Engineer: A leucine sits on a loop beside the strands that form most of this site on GrlR, a negative regulator of type III secretion. The binder facing it is a nanobody.

The target sequence is MTIRNGLYHITVEMLDGVKGGNQGVMVVRDGTLRGGDSFFYAYGTYTCANGKWKGEVTNQEHSPTFGARPIWERKVVTIGFTGTYTDEGAETDGISLAGKQSIRFKSKLRLLVPD

The starting nanobody is EVQLVESGGGLVQPGGSLRLSCAASGRTSDIFIMAWFRQAPGQEREFVAGIFLLQKKILYADSVRGRFTNSRDNSKNTLYLQMNSLRAEDTAVYYCAAIAFDDDDYGGKSVIRFYWGQGTLVTVSS

The two are predicted to dock like this:
């Protein structure tokens, strides 16, 4: 079983010591990821098997954040992730190299519109 | 288990160059990131350069951009760091790191694990 192709809602928690996270949408299709939110667009790739998936996604600023959060000062952030999926959604744990230390990310995806 | 073997450190004059290498072996299929970090005495360990293996994206810390260059052997298991125009503030122990998701040991949950080399000392001194 592979992750279902479709449009997902995504919430992202950044474990950088700043309260709050991001919400957006993500198209998951045939090993590719495309998505975004109010400030960033995202693109990447993944592999999956047996309810587990892993991949890499790059987030780039499309609208000014003015550095309102320390990690956003970088404007481009690449995240490696692993996680699990079901017929209804997915979860990830991720990590990016930013500044002096790595930053951990957690996300949840909920299928909105299947292909 | 991932083993990292690095080499190439030494003493060099300001403005000089060094080339570090890092060879990865063992259970390398779970590695997502290979990177260089450095730590000067009394300082926090800091990111220098890295590569995300699926997208093959190479990243540099701002302090080294334009002076340091990653390159790869055709083997794909060896990463080189060419360090040019070295400065006194580049003096540090340089560590190779591999970042992997170690899964299937605990009910399918993944754990992020760092593997580190022993470090190689780079001293830039006039």
């Amino acid at each position: 079983m592979t992750i279902r192709n479709g449009l997902y809602h995504i919430t992202v928690e950044m474990l950088d010591g700043v309260k709050g996270g991001n919400q957006g949408v993500m198209v998951v299709r045939d090993g590719t990821l495309r998505g975004g939110d109010s400030f960033f667009y995202a693109y990447g790739t993944y592999t999956c098997a047996n309810g587990k998936w892993k991949g890499e996604v790059t987030n780039q600023e499309h609208s000014p954040t003015f550095g309102a959060r320390p990690i956003w000062e970088r404007k481009v952030v690449t995240i490696g992730f692993t996680g699990t999926y079901t017929d209804e959604g997915a979860e990830t744990d991720g990590i990016s190299l930013a500044g002096k230390q790595s930053i951990r990310f957690k996300s949840k995806l909920r299928l909105l519109v299947p292909d | 288990e991932v083993q990292l073997v690095e080499s190439g450190g030494g003493l060099v004059q300001p403005g000089g160059s060094l080339r570090l290498s890092c060879a990865a072996s063992g259970r390398t299929s779970d590695i997502f990131i290979m990177a260089w970090f450095r730590q000067a005495p009394g300082q926090e360990r800091e990111f220098v350069a890295g590569i995300f293996l699926l997208q093959k994206k190479i990243l540099y810390a701002d302090s080294v951009r334009g002076r340091f260059t990653n390159s790869r052997d055709n083997s794909k298991n060896t990463l080189y760091l060419q360090m040019n125009s070295l400065r006194a503030e580049d003096t540090a122990v340089y560590y190779c790191a591999a970042i992997a998701f170690d899964d299937d040991d605990y009910g399918g949950k993944s754990v992020i694990r760092f593997y580190w080399g022993q470090g190689t000392l780079v001293t830039v001194s006039s």

Where do they meet?

Analyst: That leucine, target L97, meets binder I33 and F47, numbering sequentially along each chain. CDR2 lies against the strand carrying target E56, while CDR3 covers target T82 and I95. The structures, and every verdict on whether binding gains, loses or holds, come from computation rather than measurement.

Engineer: The first step is F101L in CDR3, where the phenylalanine rests on target F81 and T82. What happens?

Analyst: The mutant is a poorer predicted binder, with no reliable placement on the target. Leucine is still hydrophobic, but probably cannot cover the strand as a flat ring does.

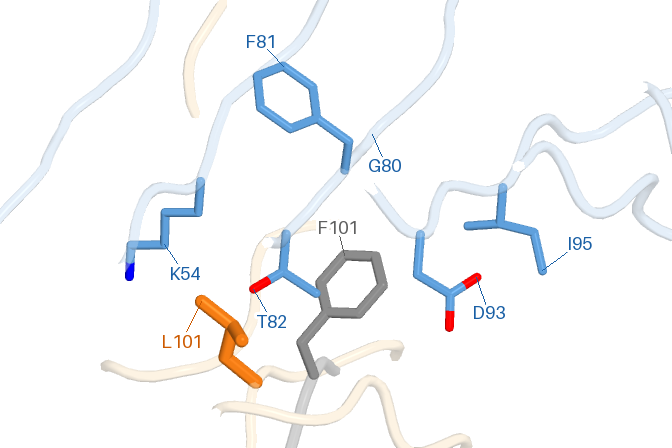
F101L near target F81 and T82, with the old side chain gray, the new one orange and target residues blue. Each close-up shows one of several predicted models, with close polar atoms joined by dashes; the text goes by what most predictions agree on, which may be fewer bonds.

Engineer: What about A35L/L54M? A35 in CDR1 grazes target L97, and L54 in CDR2 lies on target G55 and E56, its backbone hydrogen-bonded to E56.

Analyst: The pair is expected to reduce affinity. The complex is too uncertain to read, and neither mutation can be blamed separately.

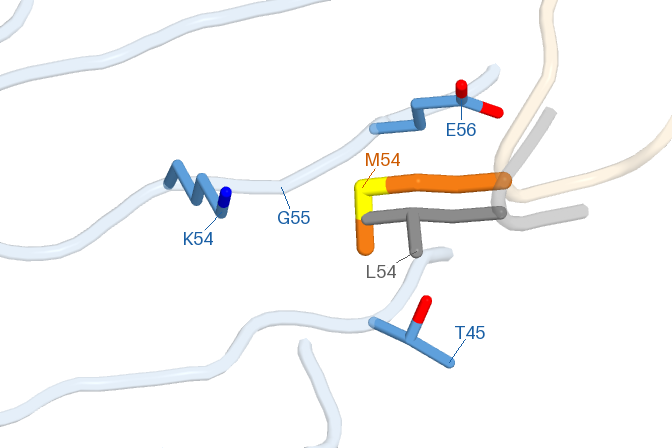
L54M beside target G55 and E56.

Engineer: F32W enlarges a CDR1 ring that only brushes target E56. How does it fare?

Analyst: It gives a poorer predicted binder, without a trustworthy pose. There may be too little room for tryptophan here.

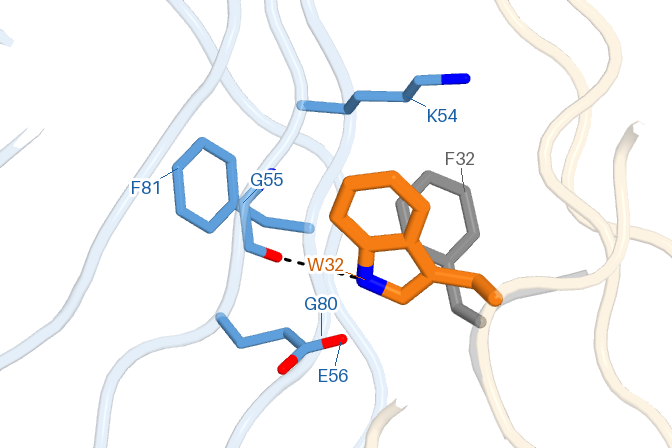
F32W near target E56 and G80.

Engineer: And F32H/F52L? Besides changing that same ring, it replaces F52 in CDR2, which sits against target E56, T78 and I79.

Analyst: Reduced affinity is expected, so the starting design remains the current lead. No dependable contacts emerge. Losing the ring at 52 could leave a gap, but the histidine may also contribute.

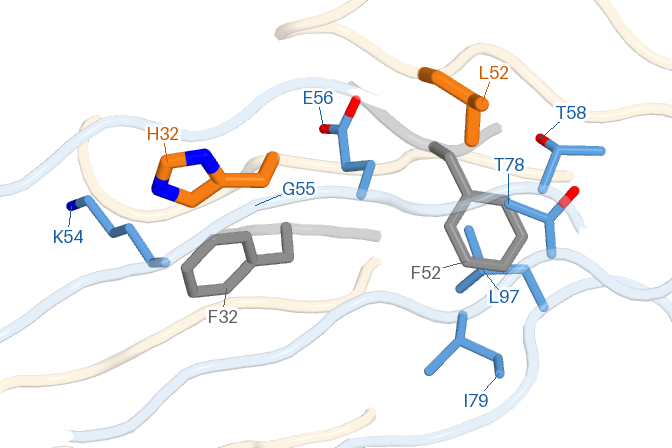
F32H/F52L with target E56, T78 and I79.

Engineer: F52Y adds a hydroxyl to that ring over target E56, T78 and I79. What follows?

Analyst: This is a better predicted binder and becomes the current lead. Y52 contacts target E56, T78 and L97, and hydrogen-bonds to S96 and the backbones of T78 and L97. Binder I112 also reaches target T82. The hydroxyl probably ties strand and loop to the binder while the ring preserves packing.

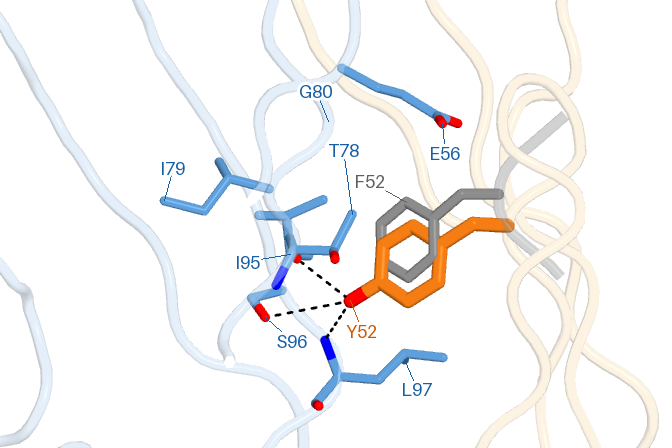
F52Y among target T78, S96 and L97.

Engineer: Next is S110P in CDR3. The serine touches target T82 and hydrogen-bonds to it.

Analyst: The mutation is expected to enhance affinity, and it joins F52Y in the current lead. Proline gives up the hydrogen bond but fits against target K52, T82 and G83. Its compact ring may suit this surface while also stiffening the loop.

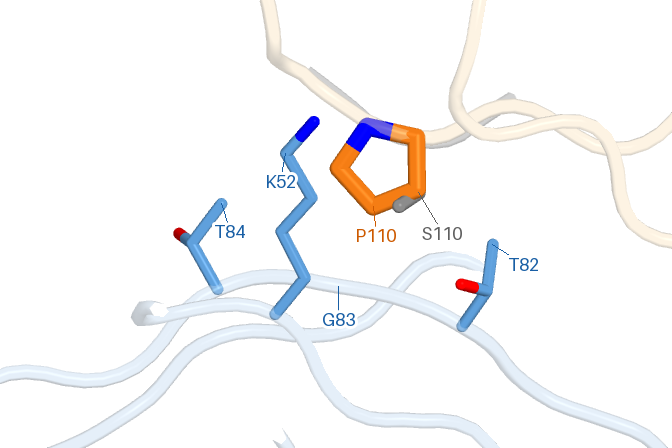
S110P beside target K52, T82 and G83.

Engineer: Its neighbor V111 makes only glancing contact with target T82. What does V111I do?

Analyst: Predicted affinity is about the same, so valine stays. Isoleucine likewise just skims T82, suggesting that the extra carbon finds little to touch.

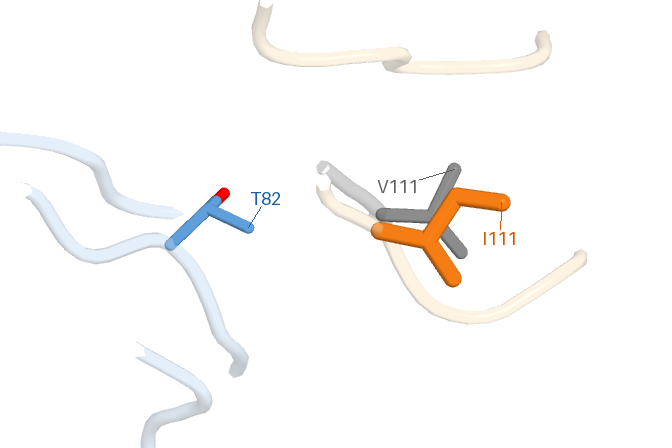
V111I near target T82.

Engineer: P110F puts an aromatic ring where proline meets target K52, T82 and G83. What is the result?

Analyst: A poorer predicted binder than the current lead. F110 reaches target K52, W53, K54 and T82, with a backbone hydrogen bond to T82. However, it leaves G83, and binder K109 loses a salt bridge to target E91. The added contacts may not make up for proline's control of loop shape.

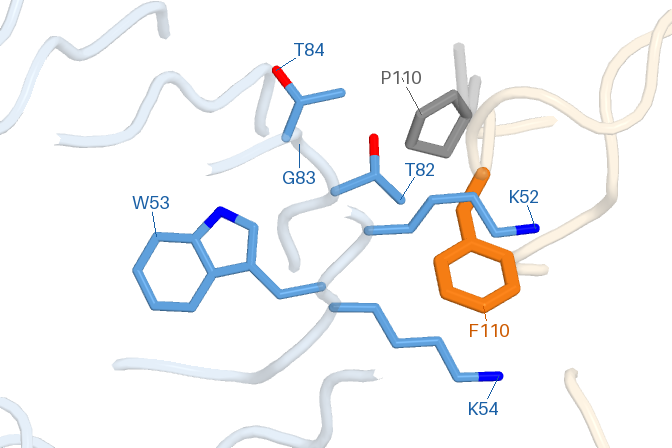
P110F with target K52, W53, K54 and T82.

Engineer: Consider F32H/Y52T. F32 now lies on target G80, and Y52 has its hydrogen bonds to target T78, S96 and L97.

Analyst: That is a far poorer predicted binder, with no credible docking. Threonine has a hydroxyl but is probably too short to reach tyrosine's partners. Again, the histidine's share cannot be separated.

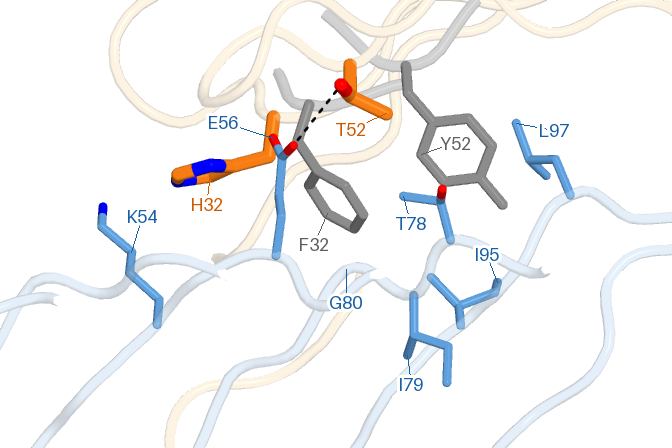
F32H/Y52T near target T78, G80 and L97.

Engineer: How about P110L, an aliphatic replacement for the proline against target K52, T82 and G83?

Analyst: It is expected to reduce affinity, so proline stays. Leucine keeps K52 and T82 but misses G83, and the bridge from binder K109 to target E91 goes. With serine, phenylalanine and leucine all behind proline, its particular shape or rigidity seems to be what counts.

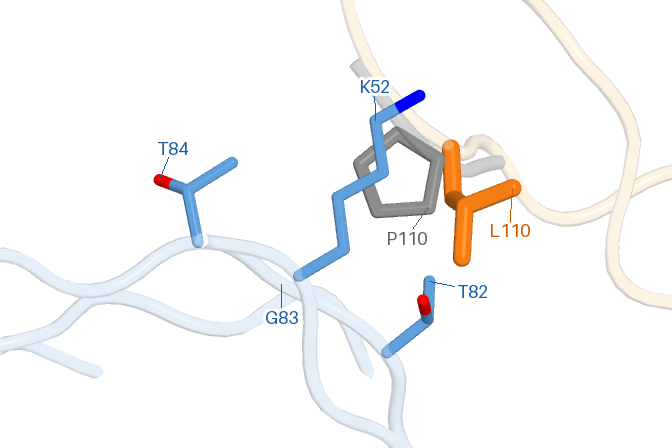
P110L beside target K52, T82 and G83.

Engineer: I33E changes the CDR1 isoleucine that leans on target L97. What is predicted?

Analyst: A large reduction in affinity, and no reliable pose. A carboxylate beside leucine would probably shed water without finding a polar partner in return.

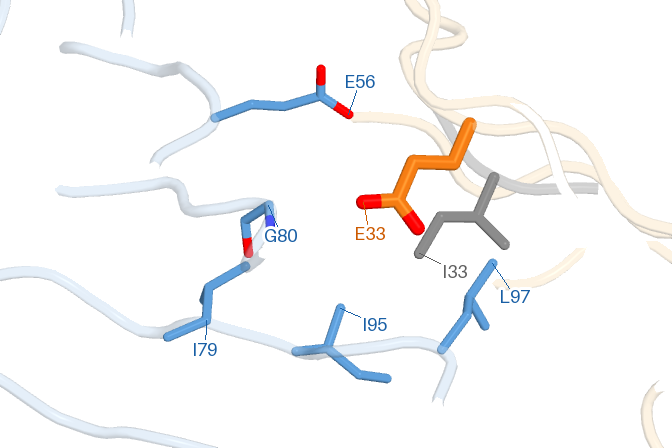
I33E near target I95 and L97.

Engineer: And I112N in CDR3? That isoleucine covers target T82, G94 and I95.

Analyst: The design becomes a much poorer predicted binder, and its placement is uncertain. Asparagine is similar in size but polar, so the likely cost is lost hydrophobic packing over the glycine and isoleucine.

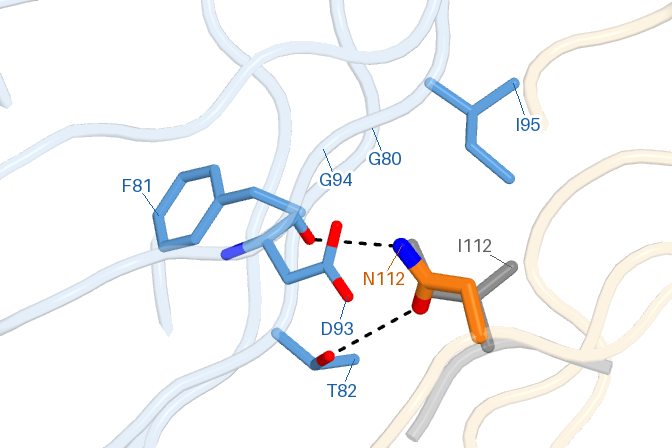
I112N with target T82, G94 and I95.

Engineer: F32D puts an acid in place of the CDR1 ring lying on target G80. How does that compare?

Analyst: It is expected to enhance affinity and enters the current lead. D32 touches target E56, bringing like charges together, so its own contacts do not explain the gain. Elsewhere, binder Y52 picks up target I79, binder F101 picks up target G80, and the backbone of binder L53 bonds to E56, although the K109 salt bridge is lost. A smaller residue may let its neighbors settle closer, which would also fit the tryptophan result.

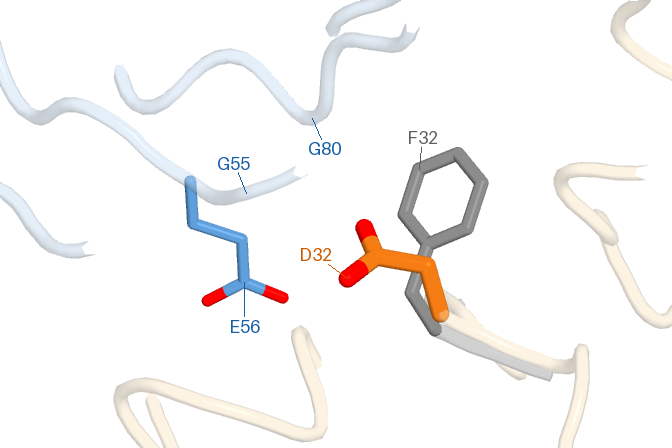
F32D near target E56 and G80.

Engineer: L54M/L59V makes two mutations in CDR2. L54 contacts target G55 and E56, and L59 contacts target L97.

Analyst: Together they give a better predicted binder, and both are carried forward. M54 keeps leucine's contacts, including the backbone hydrogen bond, and extends to target T45. V59 still meets L97, which binder A35 now presses against too. Methionine's reach or valine's smaller bulk could be responsible, since neither is tested alone. The result also hints that A35L is the trouble in the earlier pair.

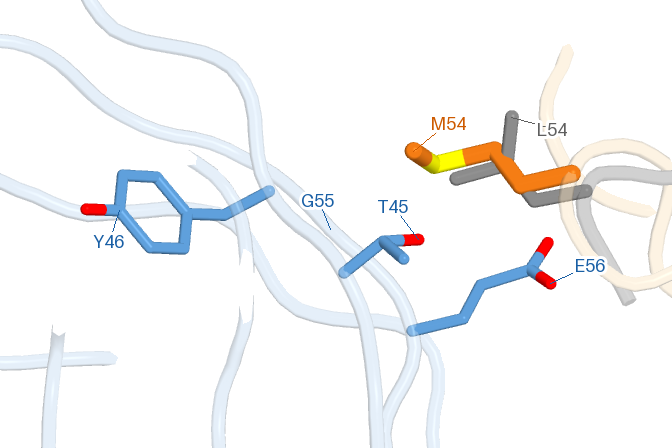
L54M beside target T45, G55 and E56.

Engineer: What of L53Y/M54R? Both old residues bond to target E56 through their backbones, and M54 lies along target T45, G55 and E56.

Analyst: This step is expected to reduce affinity sharply. Y53 loses its hydrogen bond and hardly meets E56. R54 keeps its backbone bond and adds a hydrogen bond to target T47, but sits near the positive target K54. Binder D32 trades E56 for a salt bridge with that lysine, and binder Y52 loses target I79. Charge repulsion or a displaced CDR2 could be at fault.

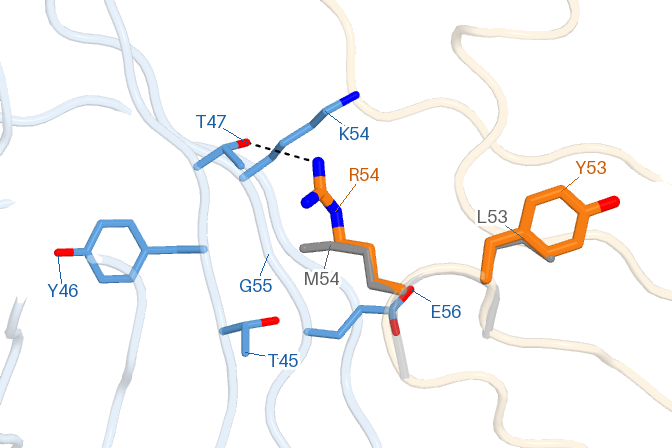
L53Y/M54R with target T47, K54 and E56.

Engineer: F114E replaces a CDR3 ring that rests on target I95. What does that do?

Analyst: It makes a poorer predicted binder. E114 forms a salt bridge with target R104, and binder F47 gains a backbone hydrogen bond with target G99. But the I95 contact goes, binder A35 leaves target L97, and binder F37 and E44 lose target Q101. The new charge pair apparently cannot repay those losses.

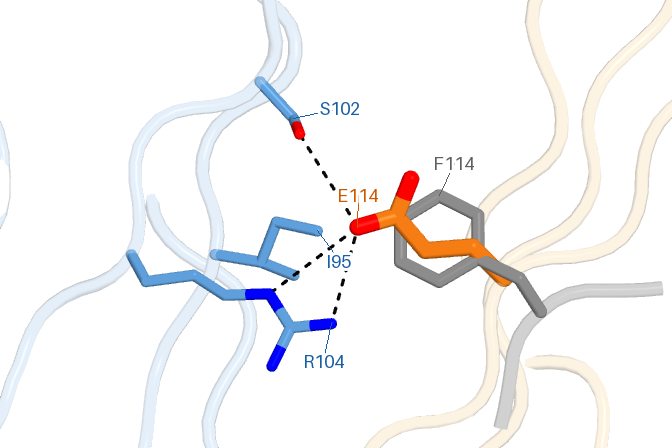
F114E near target I95 and R104.

Engineer: I51V trims a CDR2 residue that scarcely reaches target L97. Does it matter?

Analyst: Expected affinity is essentially unchanged, and the current lead keeps isoleucine. Valine is just as marginal to L97, so the missing carbon probably does little at the interface.

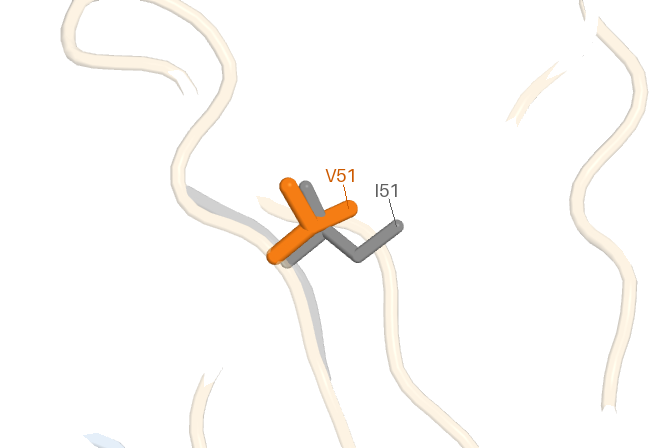
I51V, with no target residue close enough to be drawn.

Engineer: Q55N shortens a CDR2 glutamine that lies against target E56 and hydrogen-bonds with both E56 and T58. How does it come out?

Analyst: It is a comparable predicted binder, so glutamine stays. N55 loses T58 but bonds to target T45 and E56. Binder D32 swaps target E56 for a salt bridge to target K54, and binder F101 gains target I95. One polar arrangement seems to substitute for another.

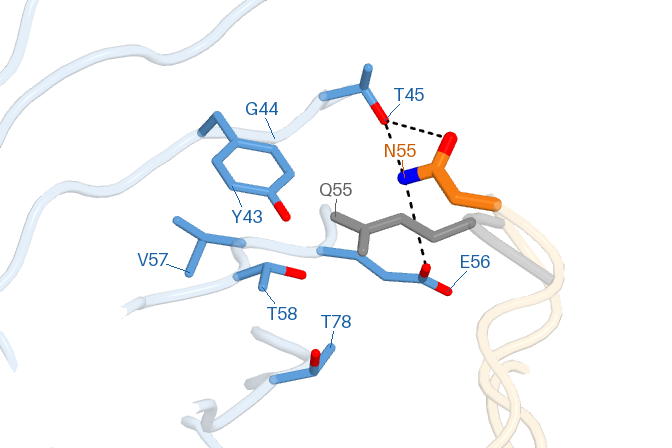
Q55N among target T45, E56 and T58.

Engineer: Which design is best overall?

Analyst: The one carrying F32D/F52Y/L54M/L59V/S110P. It is a far better predicted binder than the start, and its interface is modelled with confidence.

Its sequence is EVQLVESGGGLVQPGGSLRLSCAASGRTSDIDIMAWFRQAPGQEREFVAGIYLMQKKIVYADSVRGRFTNSRDNSKNTLYLQMNSLRAEDTAVYYCAAIAFDDDDYGGKPVIRFYWGQGTLVTVSS

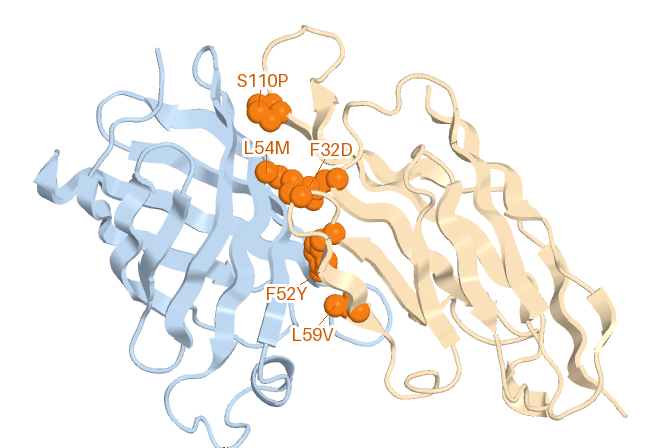
The whole final complex, target pale blue and binder pale orange, with side chains that differ from the start as orange spheres.

Engineer: So what does this target want from a binder?

Analyst: The predictions favor hydrophobic cover over its strands and loop leucine: binder I33 on target L97, binder I112 and F114 on target I95, and the ring of binder F101 across target G80 to T82. They favor tyrosine at binder position 52, combining packing with hydrogen bonds to strand and loop, and proline at 110 against target T82 and G83.

In CDR2, the backbone of positions 53 to 55 bonds to target E56, and either glutamine or asparagine serves at 55. Methionine at 54 and valine at 59 are favored as a pair. At binder position 32, aspartate is preferred to phenylalanine or tryptophan, perhaps for its size.

The predictions argue against polar or charged replacements in the hydrophobic contacts, even when a salt bridge results, and against bulky residues at 110 or tyrosine and arginine together at 53 and 54. Conservative swaps at the fringe, binder positions 51 and 111, are expected to change little.